Side-chain replacements in a minibinder against macrocin O-methyltransferase

The site on macrocin O-methyltransferase from a Betaproteobacteria bacterium posed a problem of mixed chemistry. Its loops carried aromatic and aliphatic side chains alongside arginines, so a binder had to cover nonpolar surface while accommodating charged groups that are costly to bury.

Target sequence: MLLKRLFEATQRARVARAGPATPRVELPRVELPLEEERRLYEAHGRAPVERHLDILFGDYRIGDERFIDMYREAMRVTGTVLTPFNVFQRFDTRAQLCRYLLATLDVPGRRAECGAYRGATALLLCRAMRSRQPSFDGQAMHLIDSFSGTSHNVAQDLIAVRDTDRNGDVRMAEFFEAGKTDASEEAVRAAFASEFPAVAVHAGWIPAVLSSLPESSWAFVHLDVTLYEPTLAALAYFHPRLSSGGVILCDGSIFCPGAEAAFRSYCERNALGYAVLGHREYVLTNEAR

Starting binder, a 63-residue helical miniprotein: SLRERTEEIAEKGGNDDALELAEEIIEENAPYMTEEEKKASEKMYEKLKKLPLSIIIEVLLSL

Structure prediction before any mutation:
């Protein structure tokens, strides 16, 4: 099973458990051996990234579509710029998000993308839904973003930087400057208007913007808000409202420890088990009691 | 391999070695990048210059 093999091969951190085990999610069939995947990564290096992904995942499909084509189109439509150092919105983590999303098709509740930015991940999630539900038009899919960049950093968000001065001392600084973004609410709404007109866009800061969400249970939530405080607030909102069999996934970042710290703190404080997948992807599920 | 070079830098090298490798990666990808992608790559490189070796290594190992 490719996803299971990818999960095992890319896992870098201990699975932390304080409660029930992470639920099993039924995944698409997988054909590539782990060793072949690693060989292809090494043989191609990081350049060109898209050709490399084509070799490894060209056969992976959601419905009748190749996932690599879905991914490329989502990046193109939203104008999402990739670099050789793309540790954000990676192909493999987005494939995994879609697999978890589709595993929740029979779970009642709404779905959310927190930290939509230019909407590439959300568009990809919507297209994955439509591949299984041809009439899906964005109904019960919610996008949440400030469209104003990140909020204030707190201590948990800071990383060590090289001191450029006199003593050689390690200084703690923010990597993501607050209030900076090139995402536009208008552009995101336009990107969804034709294909997924029923998508709801909620522009504002977490937690205040969460009051605009309908009273609902949630089947799938993806948190990609970078910082400690909004990640913690989103967890505190969505976790109590998570359907039985529902999932929350959270992007960690190499450059900002805040989201990971919030996720771990929330789970520890509530005695919850969770999984850590490759590339700092955190997974929390809700098992019925 | 890229992974082997990265691990060698982590063990025996320093920031300049890691940044040289990052620059090589940008140069190898340049023929396949748009002008916008090149600008974004240069901006990321400037940010990497400010980071400790351990973070740069993690970025390189994630490629």
């Amino acid at each position: 099973m490719l996803l299971k093999r990818l999960f095992e091969a890319t896992q870098r951190a201990r699975v932390a458990r304080a409660g029930p085990a992470t639920p099993r999610v039924e995944l698409p069939r997988v054909e590539l051996p782990l060793e072949e995947e690693r060989r292809l990564y090494e043989a191609h290096g990081r350049a060109p990234v898209e050709r490399h992904l084509d070799i490894l995942f060209g056969d992976y499909r959601i419905g009748d579509e190749r996932f690599i084509d879905m991914y490329r189109e989502a990046m193109r439509v939203t104008g999402t710029v990739l670099t050789p150092f793309n540790v954000f919105q990676r192909f493999d983590t987005r494939a995994q998000l879609c697999r978890y999303l589709l595993a929740t098709l029979d779970v009642p509740g709404r779905r959310a993308e927190c930290g939509a930015y230019r909407g590439a991940t959300a568009l990809l999630l919507c297209r994955a839904m439509r591949s299984r539900q041809p009439s899906f038009d964005g109904q019960a899919m919610h996008l949440i973003d400030s469209f104003s960049g990140t909020s204030h950093n707190v201590a948990q968000d800071l990383i060590a930087v090289r001191d450029t001065d006199r003593n050689g001392d390690v200084r703690m600084a923010e990597f993501f400057e607050a209030g900076k973004t090139d995402a536009s609410e208008e552009a995101v709404r336009a990107a969804f208007a034709s294909e997924f007109p029923a998508v709801a866009v909620h522009a504002g800061w977490i937690p205040a913007v969460l009051s605009s969400l309908p009273e609902s249970s949630w089947a799938f939530v993806h948190l990609d808000v970078t910082l400690y405080e909004p990640t913690l607030a989103a967890l505190a909102y969505f976790h109590p409202r998570l359907s039985s069999g529902g999932v929350i996934l959270c992007d960690g970042s190499i450059f900002c420890p805040g989201a990971e710290a919030a996720f771990r703190s929330y789970c520890e404080r509530n005695a919850l088990g969770y999984a850590v997948l490759g590339h700092r992807e955190y997974v929390l599920t809700n098992e019925a009691r | 391999s890229l992974r082997e070079r990265t691990e060698e830098i982590a063990e025996k090298g320093g920031n300049d070695d890691a940044l040289e490798l990052a620059e090589e990666i940008i140069e190898e990808n340049a023929p396949y990048m748009t002008e916008e992608e090149k600008k974004a790559s240069e901006k990321m490189y400037e940010k990497l210059k400010k980071l400790p070796l351990s973070i740069i290594i993690e970025v390189l190992l994630s490629l």

All structures and effects were computational, with each outcome decided by a prediction and none by an assay. Each design was made from, and compared with, the best so far, called the baseline.

1. E37Y+K50L made the binder stick less tightly in the prediction. In helix 3, Glu37 had rested against target Val81, whereas Tyr37 lay against target Leu82 and Pro84, and binder Asn29 lost its contact with that proline. Leu50 kept the main-chain hydrogen bond to target Arg162. The tyrosine may have disturbed the packing, but it was not tested alone.

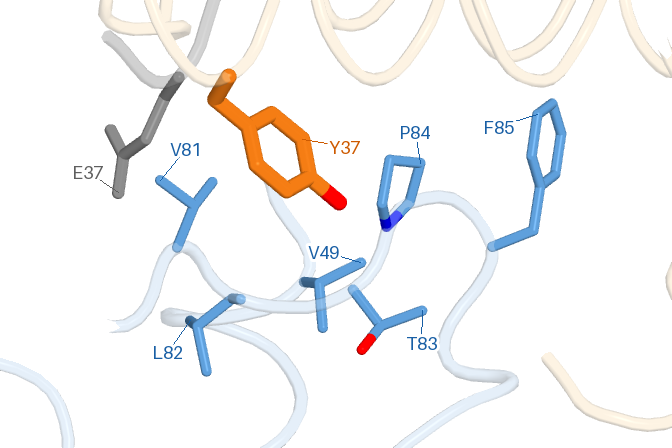
E37Y near target Val81, Leu82 and Pro84, with the old side chain gray, the new one orange and target residues blue. Dashes in these pictures mark polar contacts in a single prediction; the text follows the consensus of the predictions, so the two can differ.

2. With A22F+S62Q, predicted binding dropped. Phe22 in helix 2 met target Phe85, as the alanine had. Gln62 in helix 4 kept the backbone hydrogen bond to target Arg90, reached target Ile254 and hydrogen-bonded to target His279. However, the binder shifted, and its Met44 lost contact with target Phe85.

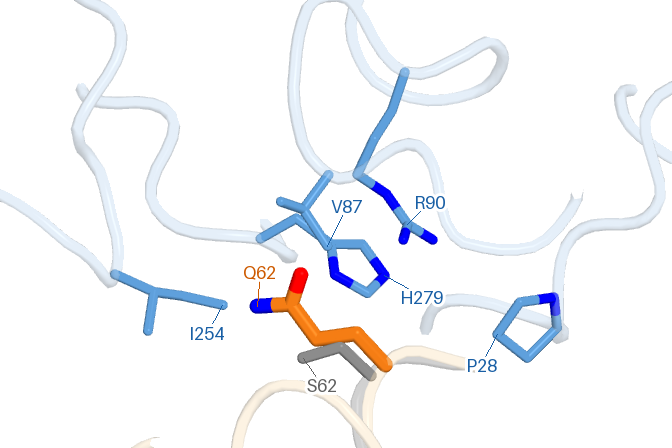
S62Q near target Arg90, Ile254 and His279, with the old binder laid onto the new pose.

3. The M33E+L63N variant was predicted to bind worse. Binder loop residues Met33 and Leu63 had covered target Pro84 and Phe85, respectively. Glu33 made no lasting contact, Asn63 only grazed the pair, and binder Lys49 lost its backbone hydrogen bond to target Arg162. Polar groups probably suited this nonpolar patch poorly.

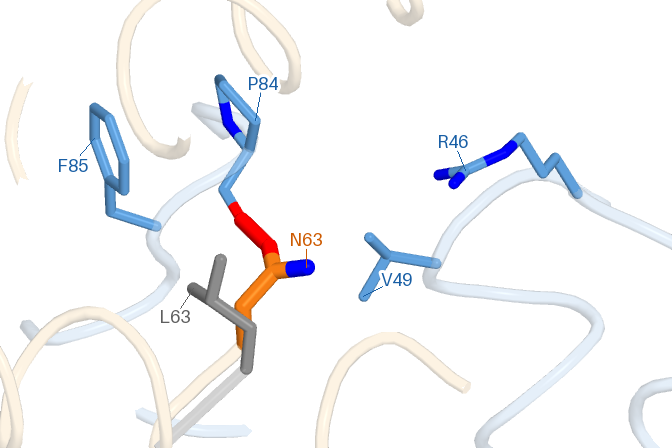
L63N near target Pro84 and Phe85.

4. S62Q alone left the modelled binder sticking about as tightly as before. Gln62 retained the backbone bond to target Arg90 and added contact with target His279, while binder Ser1 gained a hydrogen bond to target Glu42. This implicated A22F in the loss in design 2, perhaps through crowding of target Phe85.

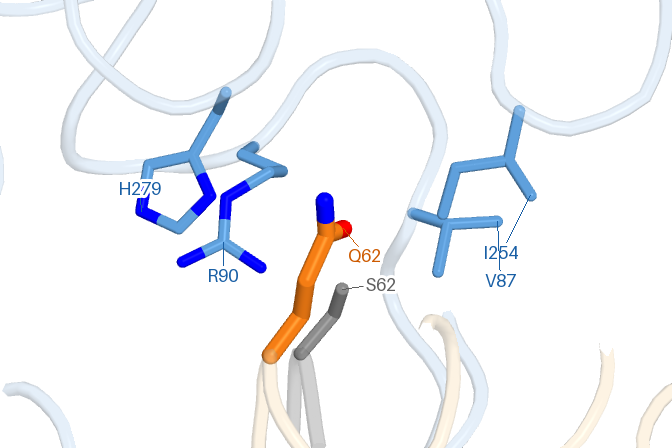
S62Q near target Arg90 and His279.

5. Given S62D, computed binding stayed about level. Asp62 kept the backbone bond to target Arg90 and added a hydrogen bond to target His279. The new bond may only have repaid the cost of stripping water from the carboxylate.

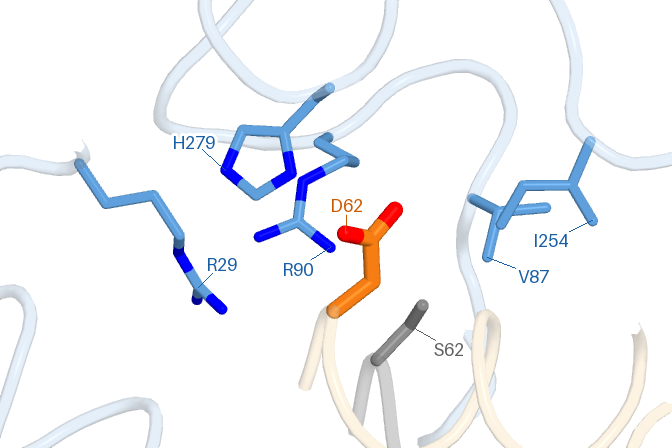
S62D near target Arg90 and His279.

6. The L63Y variant was expected to bind about the same. The binder's last residue moved from target Phe85 to target Val49 and Pro84, the pose changed, and binder Lys49 lost its backbone bond to target Arg162. Gains and losses apparently cancelled, and the starting binder remained the baseline.

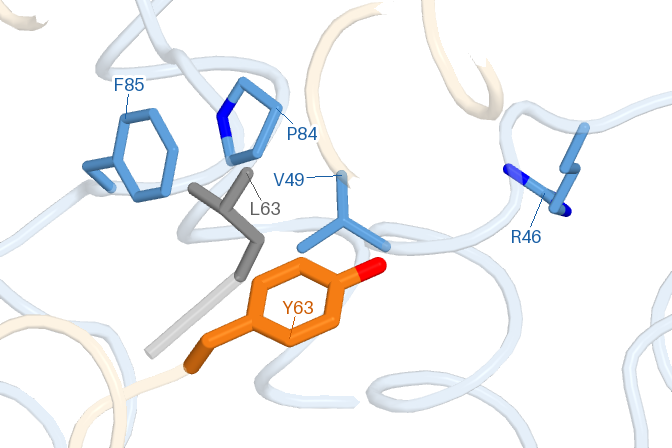
L63Y near target Val49, Pro84 and Phe85.

7. L51I+I55K+L63V made the binder stick more tightly in the prediction, and all three were carried forward. In the loop before helix 4, Ile51 kept target Phe175 and Phe255 but gave up target Ile159. Within that helix, Ile55 had touched target Phe255; Lys55 instead lay along target Ile254 and hydrogen-bonded to its backbone, despite the nearby positive charge of target Arg280. Val63 stayed on target Phe85. The binder shifted, its Tyr32 gaining target Ala47 and its Ser62 losing the bond to target Arg90. Lysine's long, polar-tipped chain plausibly suited an exposed backbone, but no replacement was isolated.

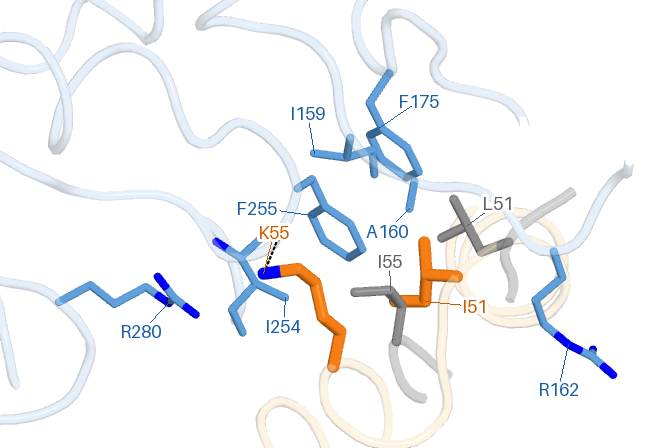
L51I+I55K near target Phe175, Ile254, Phe255 and Arg280.

8. With E28M, modelled binding fell. Glu28 in helix 2 had leaned on target Pro48, but methionine found no stable partner despite being more hydrophobic. Binder Tyr32 also lost target Ala47, and the restored bond from binder Ser62 to target Arg90 apparently did not compensate.

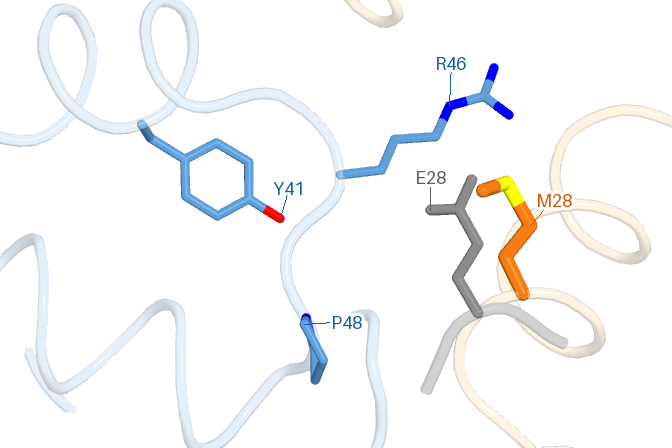
E28M near target Tyr41, Arg46 and Pro48.

9. The S62Q variant of the current baseline was predicted to bind better and became the new baseline. Ser62 had only brushed target Phe85 and His279, whereas the longer glutamine settled against target Gln89. The same replacement had been neutral in design 4, suggesting that its value depended on the pose reached in design 7.

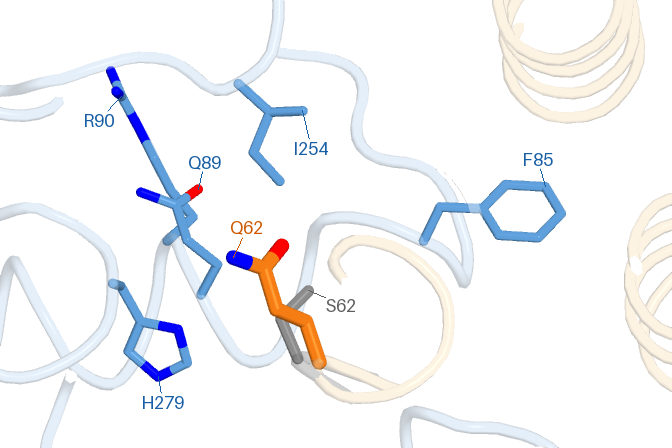
S62Q near target Phe85, Gln89 and His279.

10. I26L+A40L made the modelled binder stick far less tightly. Leu26 in helix 2 remained on target Phe85, and Leu40 in helix 3 pressed against target Val81 and Thr83, which alanine had scarcely reached. The binder moved, its Leu48 gaining target Phe85 and its Gln62 trading target Gln89 for Arg90. Added bulk at position 40 or altered branching at 26 could have caused the displacement.

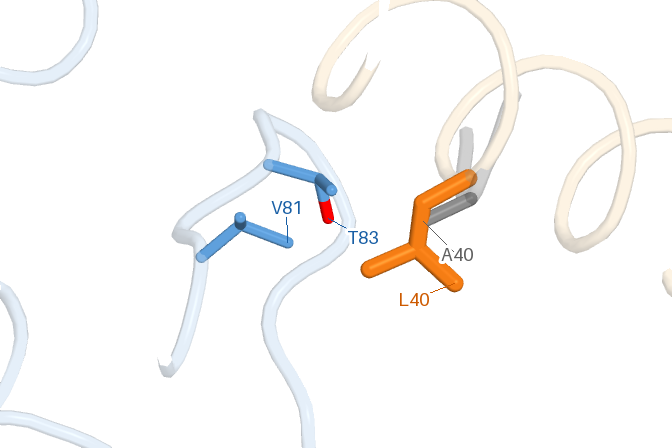
A40L near target Val81 and Thr83.

11. Given R3V+E28W+L60V, predicted binding dropped sharply. Arg3 in helix 1 had contacted target Arg29 despite their like charges, binder Glu28 had lain against target Arg46, and Leu60 in helix 4 had skimmed target Phe85. The variant could not be placed reliably, so no new contacts explained the loss.

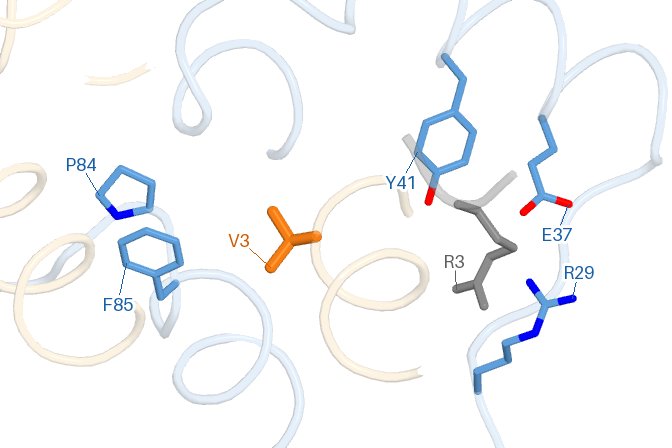
R3V near target Arg29, Glu37 and Tyr41, with the variant laid onto the earlier design's pose.

12. The D16W+V63I variant was computed to bind far worse. Asp16 in helix 2 had formed a salt bridge with target Arg166, and binder Val63 had rested on target Phe85. Tryptophan could not supply that charge pairing, a possible cause, but the variant had no dependable pose and the replacements were not separated.

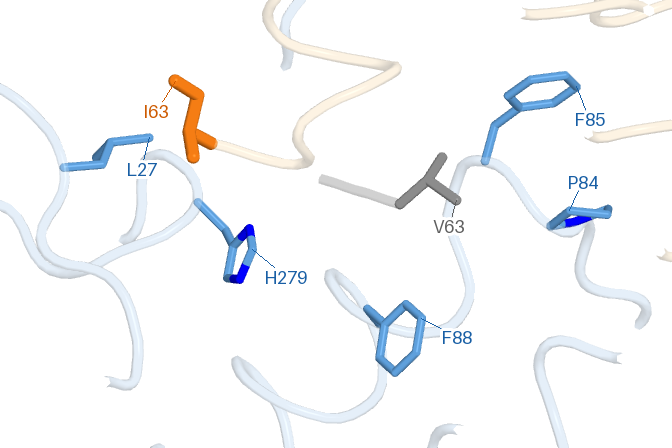
V63I near target Pro84, Phe85 and Phe88, with the variant laid onto the earlier design's pose.

13. E37D+I51L+K55I made the binder stick far less tightly in the prediction. The shorter Asp37 hardly reached target Val81, which glutamate had covered. Leu51 kept target Phe175 and Phe255, while Ile55 left target Ile254 for Phe255. Binder Gln62 lost target Gln89, and gains elsewhere, including a salt bridge from binder Glu24 to target Arg46, did not compensate. Undoing two replacements from design 7 may have mattered, although E37D confounded the comparison.

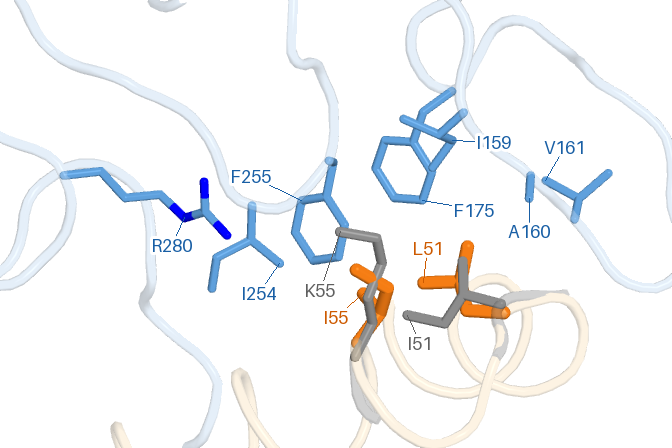
I51L+K55I near target Phe175, Ile254, Phe255 and Arg280.

14. With L2R+I26Y, computed binding declined. Position 2 in helix 1 had no persistent contact before or after. Tyr26 still met target Phe85, but neighbouring binder Ile25 lost target Pro84. Together with design 10, this hinted that isoleucine's shape suited position 26, although neither design changed it alone.

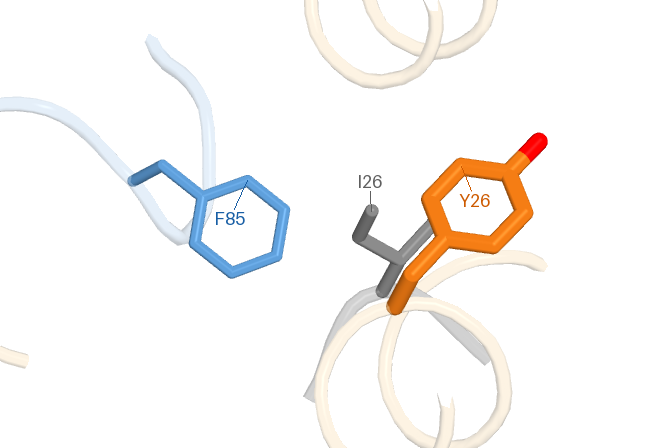
I26Y beside target Phe85.

15. The L48F+Q62E variant was predicted to bind better and became the baseline. In helix 3, Leu48 had contacted target Phe255, whereas Phe48 spanned target Phe85 and Phe255. Position 62 left target Gln89 and hydrogen-bonded to target His279. Binder Ser41 and Leu60 gained contact with target Thr83 and Phe85, respectively. An aromatic ring plausibly filled the space between the two phenylalanines, but either replacement could have contributed.

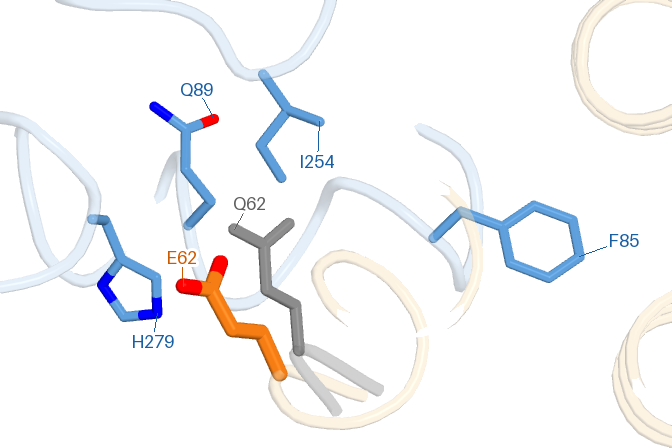
Q62E near target Gln89 and His279.

16. N15T+K50R+E62T made the modelled binder stick less tightly. Thr15 in helix 2 kept little of asparagine's contact with target Arg162. Arg50 preserved the main-chain bond to that residue but brought positive charge near target Arg171. Thr62 touched target His279 without the hydrogen bond, and binder Ser41 lost target Thr83. Any of these changes might have been costly.

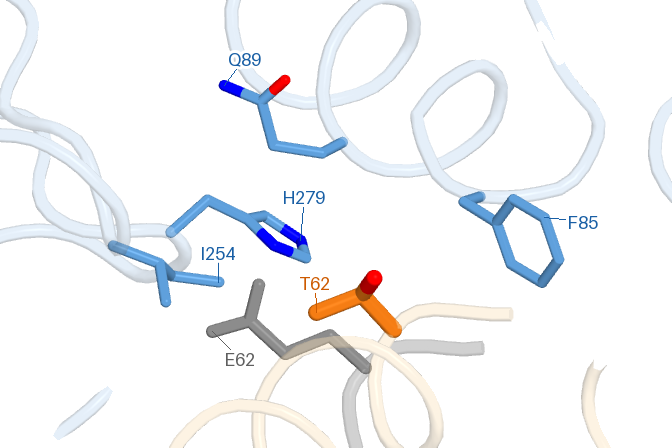
E62T near target Ile254 and His279.

The best binder overall was design 15, which carried L48F+L51I+I55K+S62E+L63V. It was predicted to bind far better than the starting binder, with a confidently modelled interface.

Final sequence: SLRERTEEIAEKGGNDDALELAEEIIEENAPYMTEEEKKASEKMYEKFKKIPLSKIIEVLLEV

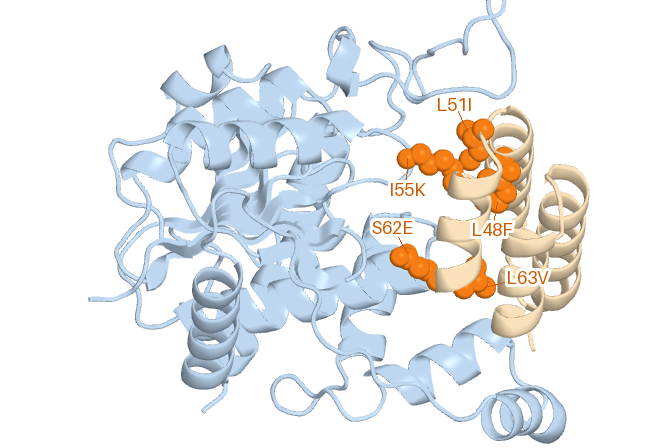
The final complex, with the target pale blue, the binder pale orange and side chains that differ from the start as orange spheres.

The predictions favoured a binder that covered target Pro84, Phe85, Ile254 and Phe255 with closely fitted nonpolar side chains. On the binder, these were a small Ala22, branched Ile25, Ile26, Ile51, Val59, Leu60 and Val63, flexible Met33 and Met44, and aromatic Phe48.

Around this core, they favoured long polar side chains: binder Lys55 at the backbone of target Ile254, Glu62 at target His279 or Gln62 at target Gln89, and Glu28 and Glu37 against target Pro48 and Val81. Binder Glu36 and Glu58 paired with target Arg118 and Arg280, while the backbone at binder positions 49 and 50 held target Arg162.

Designs with weaker predicted binding had added bulk at binder position 22 or 40, replaced Ile26, Glu28 or Glu37, made positions 33 and 63 polar together, removed the acid at 16, or placed arginine at 50. Most of these warnings came from combined replacements and remained tentative. An extra hydrogen bond did not by itself ensure a predicted gain, and a replacement that was neutral on one baseline could help on another.